The target is the transcriptional regulator MraZ from Gammaproteobacteria; the sequence shown may be one domain of it.

Target sequence: MFRGISKLSLDAKGRFAVPTRYREGLAAQCEGNLILTVSADAPCLAIYPLPVWLEIERQLDALPGTHRKATRIKRLLIGHATELTLDASGRLLVPPELRDYAGLDKGAVLVGQGKKFELWDESAWDAAMYGEEDDGDEGEGPEALEQIAL

Starting binder, 92 residues: SDKRFEKIRDKYFKEMGEDGIEILKKGLNGEKATKTFTNDDGDEVEVTVFPDEDDEEEPSANFIFENEEEDEVFYFNLTYDEVKELLDELEQ

Backbone model:
Amino acid sequence: MFRGISKLSLDAKGRFAVPTRYREGLAAQCEGNLILTVSADAPCLAIYPLPVWLEIERQLDALPGTHRKATRIKRLLIGHATELTLDASGRLLVPPELRDYAGLDKGAVLVGQGKKFELWDESAWDAAMYGEEDDGDEGEGPEALEQIAL
Amino acid sequence: SDKRFEKIRDKYFKEMGEDGIEILKKGLNGEKATKTFTNDDGDEVEVTVFPDEDDEEEPSANFIFENEEEDEVFYFNLTYDEVKELLDELEQ
Repeated sequence: MFRGISKLSLDAKGRFAVPTRYREGLAAQCEGNLILTVSADAPCLAIYPLPVWLEIERQLDALPGTHRKATRIKRLLIGHATELTLDASGRLLVPPELRDYAGLDKGAVLVGQGKKFELWDESAWDAAMYGEEDDGDEGEGPEALEQIAL
Repeated sequence: SDKRFEKIRDKYFKEMGEDGIEILKKGLNGEKATKTFTNDDGDEVEVTVFPDEDDEEEPSANFIFENEEEDEVFYFNLTYDEVKELLDELEQ
């Protein structure tokens, strides 16, 4: 279970170092093999250990191909999915198009979210957590998302 | 870049004292090393230096500063010219 919020920096190539406290769990759980994709509901990226992603992918693939929302979610999440591997120094590389998607520049925040991480631009994280303009939920929950462990 | 360079100098290497000079020298020599120091706030910070093998045309060193007490991991790359400049400024 990944917990906590860590401030990070990216270099000009989009590399960042994973906090040391997560590295043993990642080695044991996935041998440092990860999937990076976009978040369906926030302006951030999502990072999954490979075994966790394979289960999500199985659930996504089982969605009916005739539903427009299901097809869009599959295109969004699977279409942006990129394989990452922790290098010997504990770094990960965020591709340019995914950095652009999340607005990542130099400052980032890594958020442990149970079985996954979120990677946020620092300014976007601050706005999401401390912005007083959030009006709350609109009432219609995304039932398909509640059935998928994203 | 001058503001980024000044921040790296002042927030990371100057607080290390002689250990900062040593780690920069090891980086310039293409060595891998790890040191722990206590920063001005009293936090234990681990610094790791290692060569960047991805860019053979402009040699550079990678630095990871991890402060577990603040949940911060800062990673940056400095060219060997930038490392030399830091050493010159810190060894005055």

Every structure here is a computed model, and every verdict on binding rests on a score calculated from a predicted interface, not on a measurement.

## Trial 1: D52, D71 and E72

The first mutant carried D52->G + D71->P + E72->K. In the incumbent, the best design so far and here the starting one, loop residue D52 formed salt bridges with target K13 and R15. On strand 4, D71 paired backbone to backbone with target K7 and formed a salt bridge with target R21, while E72 lay against K7.

The combination was predicted to be severely damaging, so the incumbent stayed. The model no longer placed these residues reliably, so no new contacts can be read. A likely reason is charge: two acids facing basic target residues were gone, and a third had become a lysine beside K7.

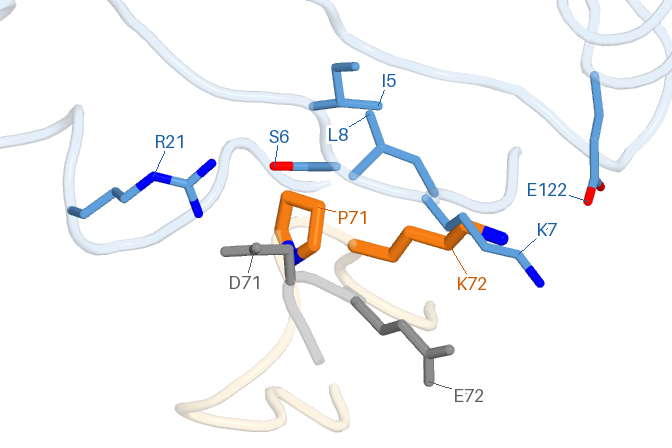
D71->P and E72->K laid onto the earlier design's pose, with old side chains gray, new ones orange and target residues, including K7, L8 and R21, blue. Here and below, any dashes link polar atoms that lie close in one sampled model; the text goes by what most predictions agree on, which may be fewer bonds.

## Trial 2: N62, D71 and V73

Next came N62->Y + D71->T + V73->Y. N62, on strand 3, only grazed target R15 and R91. D71 had the K7 and R21 contacts already described. V73, on strand 4, paired through its backbone with target K7 and S9 and set its side chain against L8, A17 and P19.

Predicted binding was far weaker, and the incumbent was kept. Again the modelled pose was too uncertain to interpret. Tyrosine is much larger than valine and may not have fitted among L8, A17 and P19, but the other two changes could also have contributed.

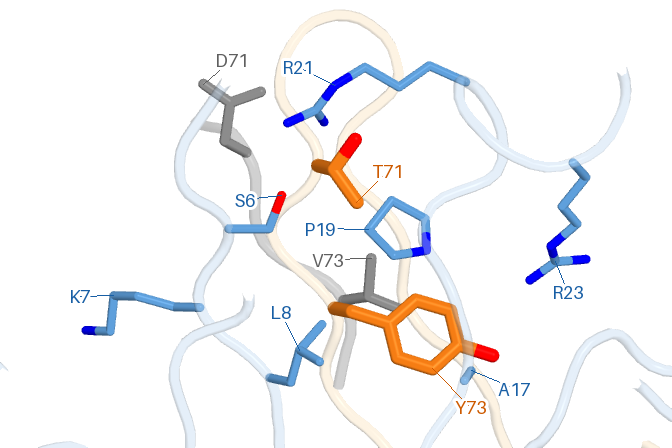
V73->Y and D71->T laid onto the earlier design's pose, near target K7, L8, A17, P19 and R21.

## Trial 3: F50 and Y75

This mutant combined F50->M + Y75->G. F50, on strand 2, rested on target S89 and R91. Y75, on strand 4, had a backbone hydrogen bond to S9, and its side chain hydrogen-bonded with and lay against D11, R15 and R91.

The pair was predicted to be tolerated, with essentially no change, and the incumbent was not replaced. M50 kept S89 but not R91. G75 kept only the backbone bond to S9. Elsewhere, binder D52 gained a salt bridge with R91 and F74 reached K7, which may have offset the lost tyrosine contacts.

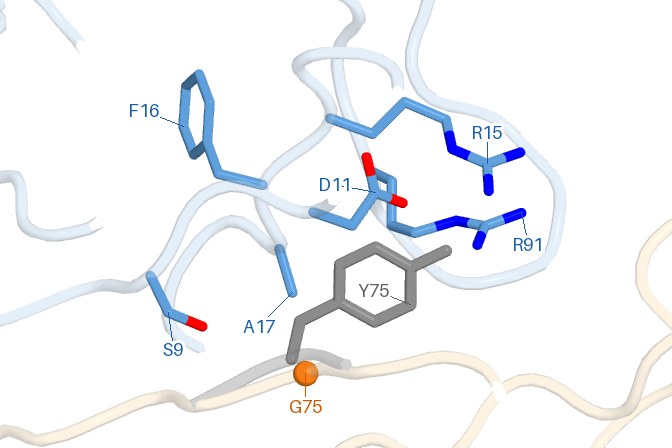
Y75->G near target S9, D11, R15, F16 and R91.

## Trial 4: F50, D52 and N77

The changes were F50->Q + D52->Q + N77->Q. F50 covered target S89 and R91, D52 held K13 and R15 by charge, and N77, on strand 4, lightly met R15.

This mutant is expected to be a weaker binder, and the incumbent remained. Q50 hydrogen-bonded to S89 and to the backbone of A88, and Q77 gained a hydrogen bond to R15. However, Q52 only skimmed R15 and R91, and Y75 lost its hydrogen bond to R15. Glutamine has no charge, so the missing salt bridges at position 52 are a plausible cause.

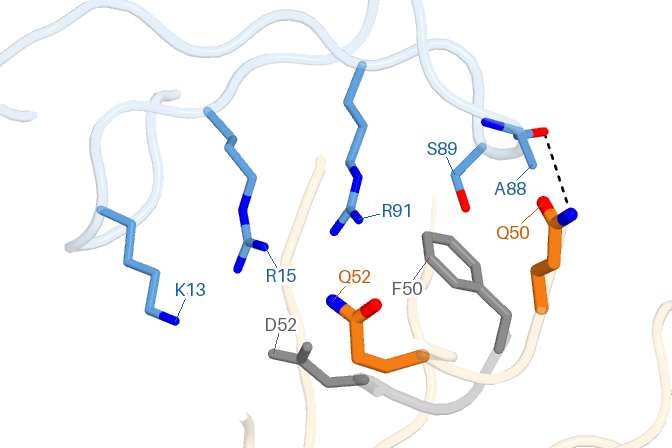
F50->Q and D52->Q near target K13, R15, A88, S89 and R91.

## Trial 5: F50, E66 and Y75

Here F50->M was joined by E66->Y + Y75->L. The incumbent's E66, on strand 3, hydrogen-bonded to both the side chain and the backbone of target T20. F50 and Y75 still had their original contacts.

The predicted effect was negative, and the incumbent held. Y66 still touched T20 but made no hydrogen bond to it. L75 kept the backbone bond to S9 and lay against D11, R15, F16 and R91, while M50 kept only S89. The lost hydrogen bonds at T20 may explain the drop, though the trial doesn't separate the three changes.

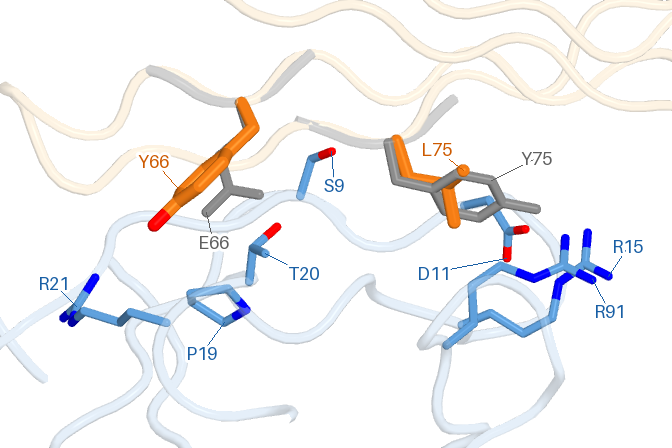
Y75->L and E66->Y near target S9, R15, F16's neighbor D11, T20 and R91.

## Trial 6: E66 and Y75

The mutant E66->Q + Y75->Q changed the acid at T20 and the tyrosine beside target D11, R15 and R91.

Predicted binding was weaker, so the incumbent was retained. Q66 kept both hydrogen bonds to T20 and also touched P19. Q75 kept its backbone bond to S9 and hydrogen-bonded to the backbone of R15, but lost contact with D11 and R91. The contacts point toward position 75: glutamine lacks the broad aromatic face of tyrosine.

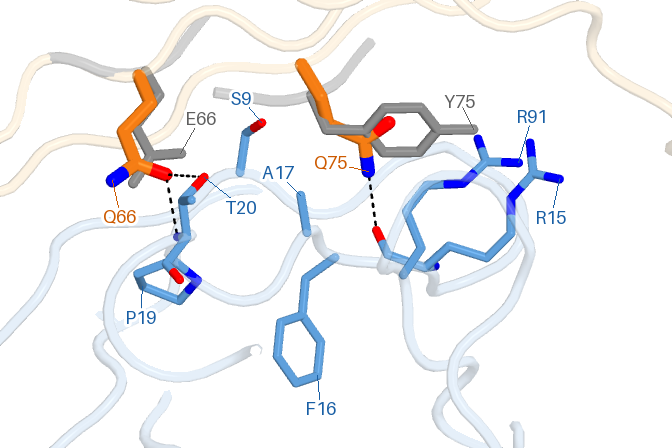
Y75->Q and E66->Q near target S9, R15, P19, T20 and R91.

## Trial 7: E66, E68, F74 and Y75

The same two glutamines returned with two more changes: E66->Q + E68->R + F74->A + Y75->Q. Loop residue E68 had brushed target T20, and F74, on strand 4, had covered L8 and S9.

This too was computed to be unfavorable, leaving the incumbent in place. R68 settled against T20, and Q75 now hydrogen-bonded to R91 as well as to the backbone of R15. A74, however, hardly met S9, and V73 lost A17. Alanine's small side chain offers little nonpolar surface, a probable part of the loss.

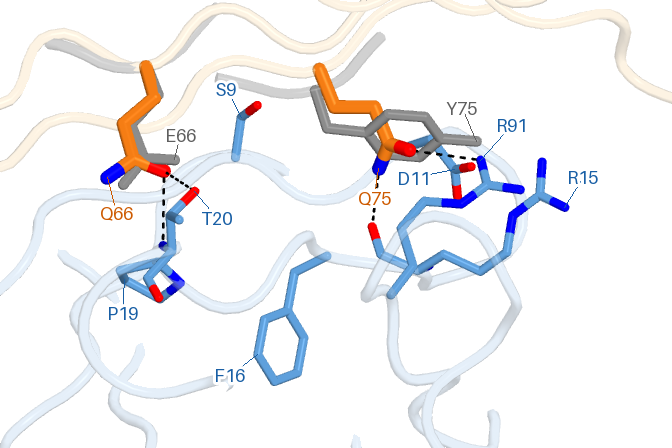
Y75->Q and E66->Q, from the four-change mutant, near target S9, D11, R15, T20 and R91.

## Trial 8: E53, N62 and Y75

The changes were E53->P + N62->D + Y75->L. Loop residue E53 had no lasting target contact, N62 lightly met R15 and R91, and Y75 had its original polar and aromatic contacts.

The mutant was predicted to be a stronger binder and became the incumbent, carrying P53, D62 and L75 forward. D62 formed salt bridges with R15 and R91, despite lying near the like-charged D11. L75 kept its backbone bond to S9 and covered D11, R15, F16 and R91. P53 still touched nothing steadily. The new acid facing two arginines is a reasonable explanation, but the changes were not tested apart.

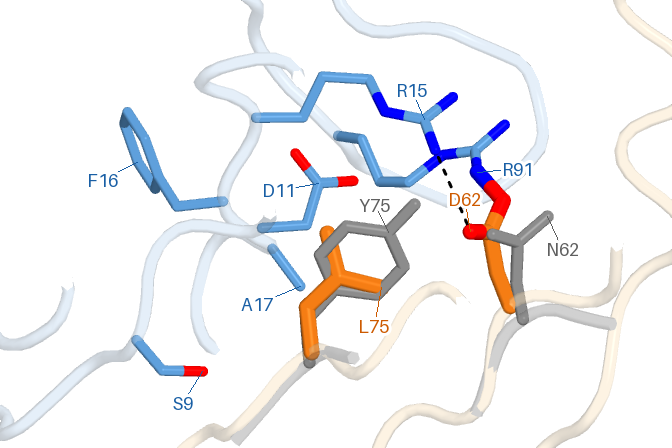
Y75->L and N62->D near target S9, D11, R15, F16 and R91.

## Trial 9: D52 and L75

D52->N + L75->M altered the acid at target K13 and R15 and the new leucine beside D11, R15, F16 and R91.

Predicted binding was weaker, and the incumbent stood. N52 made only slight contact with R91, and M75 no longer reached F16, though its backbone bond to S9 persisted. As at trial 4, removing the charge at position 52 cost the salt bridges, which may account for much of the decline.

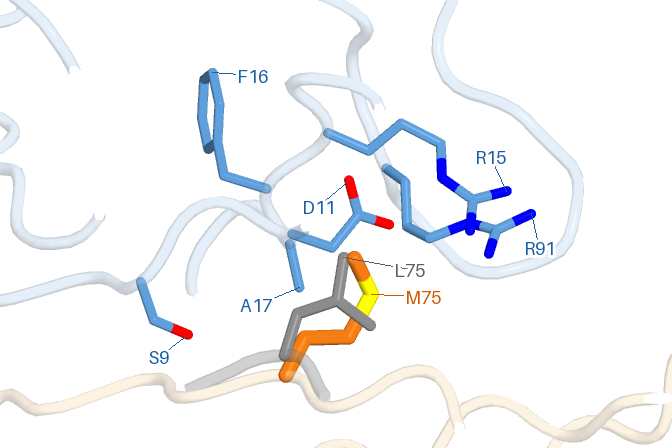
L75->M near target S9, D11, R15, F16 and R91.

## Trial 10: E66, E68 and L75

This mutant brought together E66->A + E68->R + L75->F. E66 hydrogen-bonded to target T20, E68 sat lightly near it, and L75 covered the D11, R15, F16 and R91 patch.

The combination was predicted to be highly damaging; the incumbent was unchanged. No dependable pose emerged, so the contacts cannot show which change mattered. One candidate is E66->A, since alanine's side chain cannot hydrogen-bond to T20.

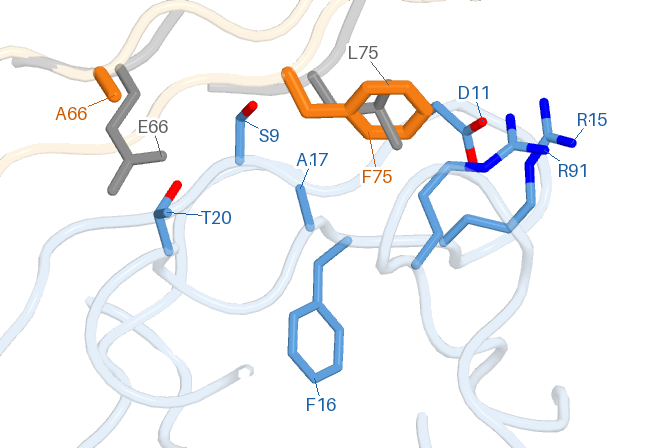
L75->F and E66->A near target D11, R15, F16, T20 and R91.

## Trial 11: T48 and D71

T48->E + D71->N came next. T48, on strand 2, had no steady contact with the target. D71 still joined K7 through its backbone and R21 through a salt bridge.

The pair was computed to be favorable, making E48 and N71 part of the new incumbent. N71 kept the backbone pairing with K7, exchanged the salt bridge for a hydrogen bond to R21, and touched S6. E48 still had no steady contact, but F50 regained R91 and D55 formed a salt bridge with K13. Asparagine is uncharged yet polar, which may let it serve R21 while sitting beside S6.

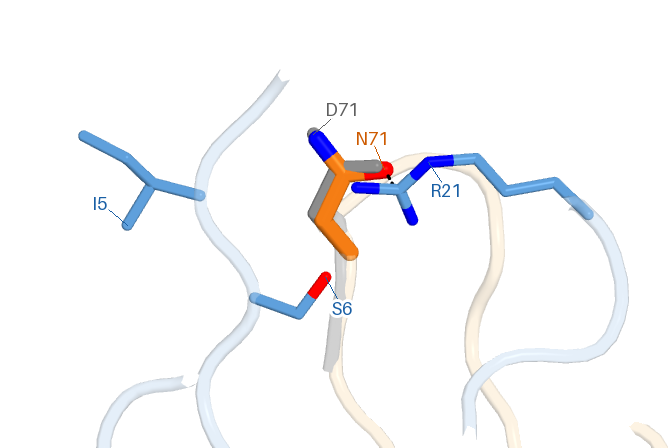
D71->N near target I5, S6 and R21.

## Trial 12: F50, F74 and E85

The mutant carried F50->A + F74->Y + E85->K. F50 lay on target S89 and R91, F74 covered K7, L8 and S9, and E85, on helix 3, had no steady contact.

Predicted binding was stronger, so A50, Y74 and K85 were carried forward. A50 made only light contact with S89 and R91, but E48 now hydrogen-bonded to S89 and the backbone of P51 bonded to R91. Y74 kept L8 and S9, K85 remained without contact, and both the D55 salt bridge and some L75 contacts disappeared. The smaller residue at position 50 may have made room for the new polar contacts.

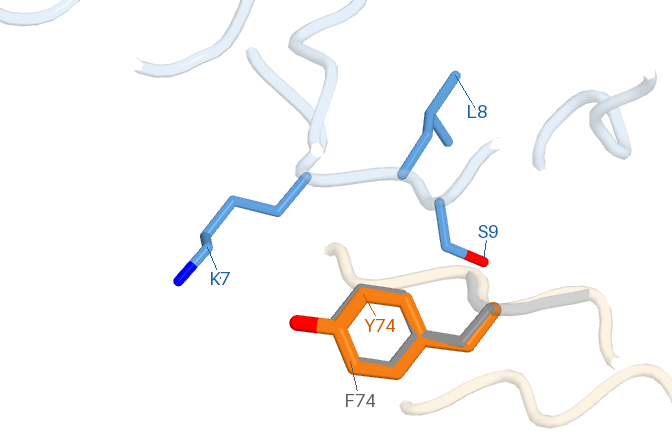
F74->Y near target K7, L8 and S9.

## Trial 13: E48, A50, D62 and L75

Four changes were made: E48->Y + A50->L + D62->E + L75->F. E48 hydrogen-bonded to target S89, A50 lightly met S89 and R91, D62 held R15 and R91 by charge, and L75 now covered R15 and F16.

The mutant is expected to be a much weaker binder, and the incumbent stayed. E62 preserved both salt bridges, L50 covered S89, and F75 touched D11, R15 and R91 but lost F16. Y48 only grazed T20, and P51 lost its bond to R91. Losing polar contacts at S89 and R91 may have hurt, though so large a drop is not fully explained.

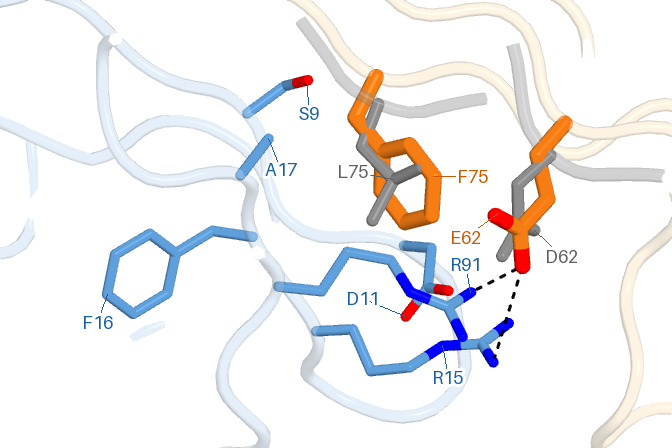
L75->F and D62->E near target D11, R15, F16 and R91.

## Trial 14: P51, E72, V73 and Y74

P51->I + E72->V + V73->A + Y74->R changed one residue on strand 2 and three in a row on strand 4. P51 had a backbone bond to target R91, E72 sat lightly near K7, V73 filled the space by L8, A17 and P19, and Y74 covered L8 and S9.

The predicted effect was strongly negative, and the incumbent was kept. The pose was again unreliable. Less nonpolar surface at 73 and a charged arginine in place of an aromatic at 74 could both have weakened the contact with L8.

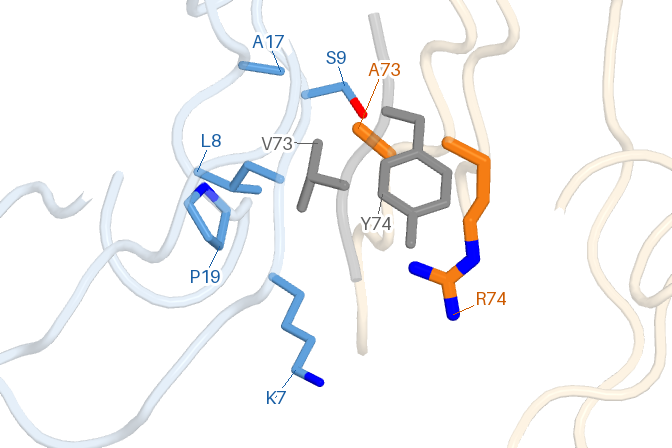
V73->A and Y74->R near target K7, L8, S9, A17 and P19.

## Trial 15: D62 and V73

D62->Y + V73->S replaced the acid facing target R15 and R91 and the valine beside L8, A17 and P19.

This was predicted to be damaging, and the incumbent remained. Y62 lay on S89 and R91 and hydrogen-bonded to S89, but without salt bridges. S73 kept the backbone pairing with K7 and S9 and hydrogen-bonded to the backbone of A17, yet lost the nonpolar contacts. Both the missing charge and the more polar side chain are plausible causes.

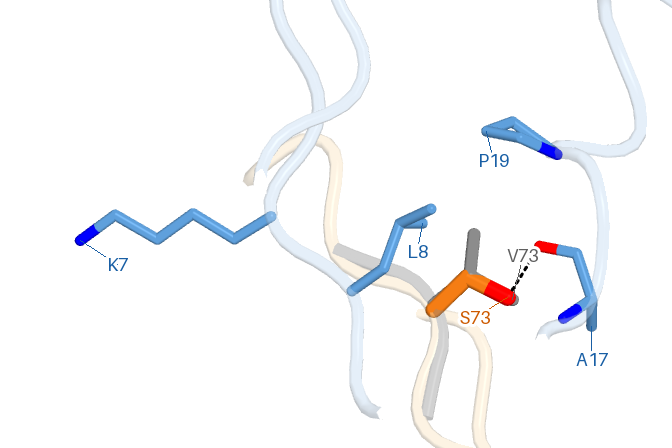
V73->S near target K7, L8, A17 and P19.

## Trial 16: K32, E56, L86 and E91

The last mutant had K32->T + E56->P + L86->M + E91->L. Loop residue K32 lightly touched target A88 and S89. Loop residue E56 and helix 3 residues L86 and E91 had no steady target contact.

It was predicted to be advantageous and replaced the incumbent. None of the four new residues made steady contact. The gains appeared on helix 1 instead: D2 met K106, R4 formed a salt bridge with E122, and F5 touched S9. The contacts don't show how the changes produced this.

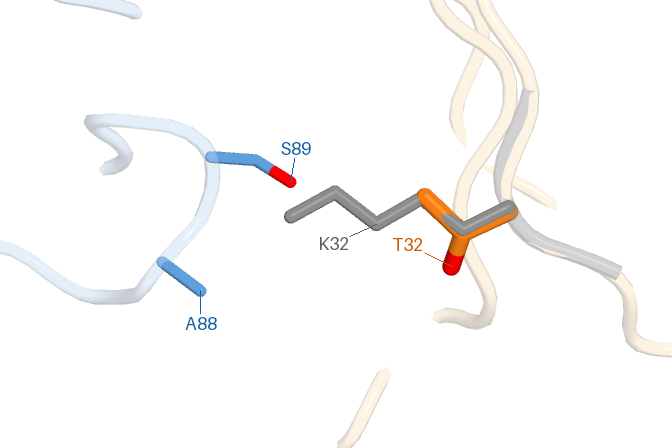
K32->T near target A88 and S89.

## The final design

The trial 16 mutant was the overall best, with predicted binding far stronger than the starting design's.

Final binder: SDKRFEKIRDKYFKEMGEDGIEILKKGLNGETATKTFTNDDGDEVEVEVAPDPDDPEEPSADFIFENEEENEVYLFNLTYDEVKKMLDELLQ

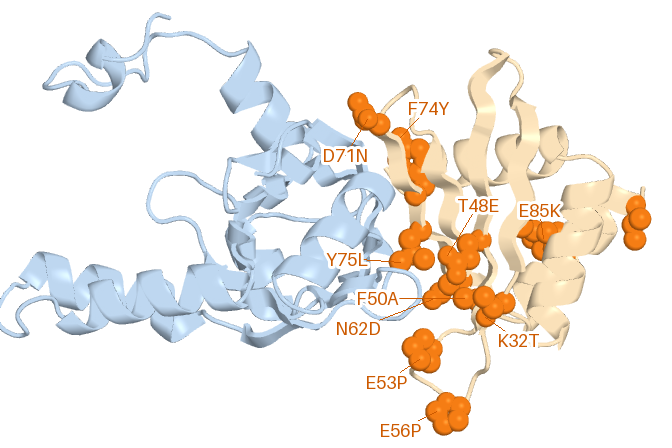
The whole final complex, with the target pale blue, the binder pale orange and the side chains that differ from the start shown as orange spheres.

## What this target wants from a binder

The predictions favor a binder whose strand 4 pairs with target K7 and S9 while its side chains divide the work. Position 73 favors valine, a compact nonpolar residue for L8, A17 and P19; tyrosine, alanine and serine all appeared in weaker mutants. Position 74 favors an aromatic, phenylalanine or tyrosine, over alanine or arginine. At 75, leucine is in the final design, while glutamine, methionine and phenylalanine appeared only in losing combinations. Leucine lost once too, alongside other changes, and glycine roughly matched the original tyrosine.

Around this strand, acids suit the basic target residues. Aspartate at 52 answers K13 and R15, and every neutral replacement came in a weaker mutant. Aspartate at 62 answers R15 and R91; tyrosine there lost twice, and glutamate's single loss came amid three other changes. Glutamate at 66 serves T20, though glutamine kept the same hydrogen bonds. Position 71 favors a polar residue that can reach R21, with asparagine in the final design. Glutamate at 48 can meet S89 when 50 is small.

The main things to avoid are lost acids opposite K13, R15 and R91, added positive charge near K7, and poorly matched side chains at 73. Most changes were tested together, so these preferences are better treated as starting points for single-change tests than as settled rules.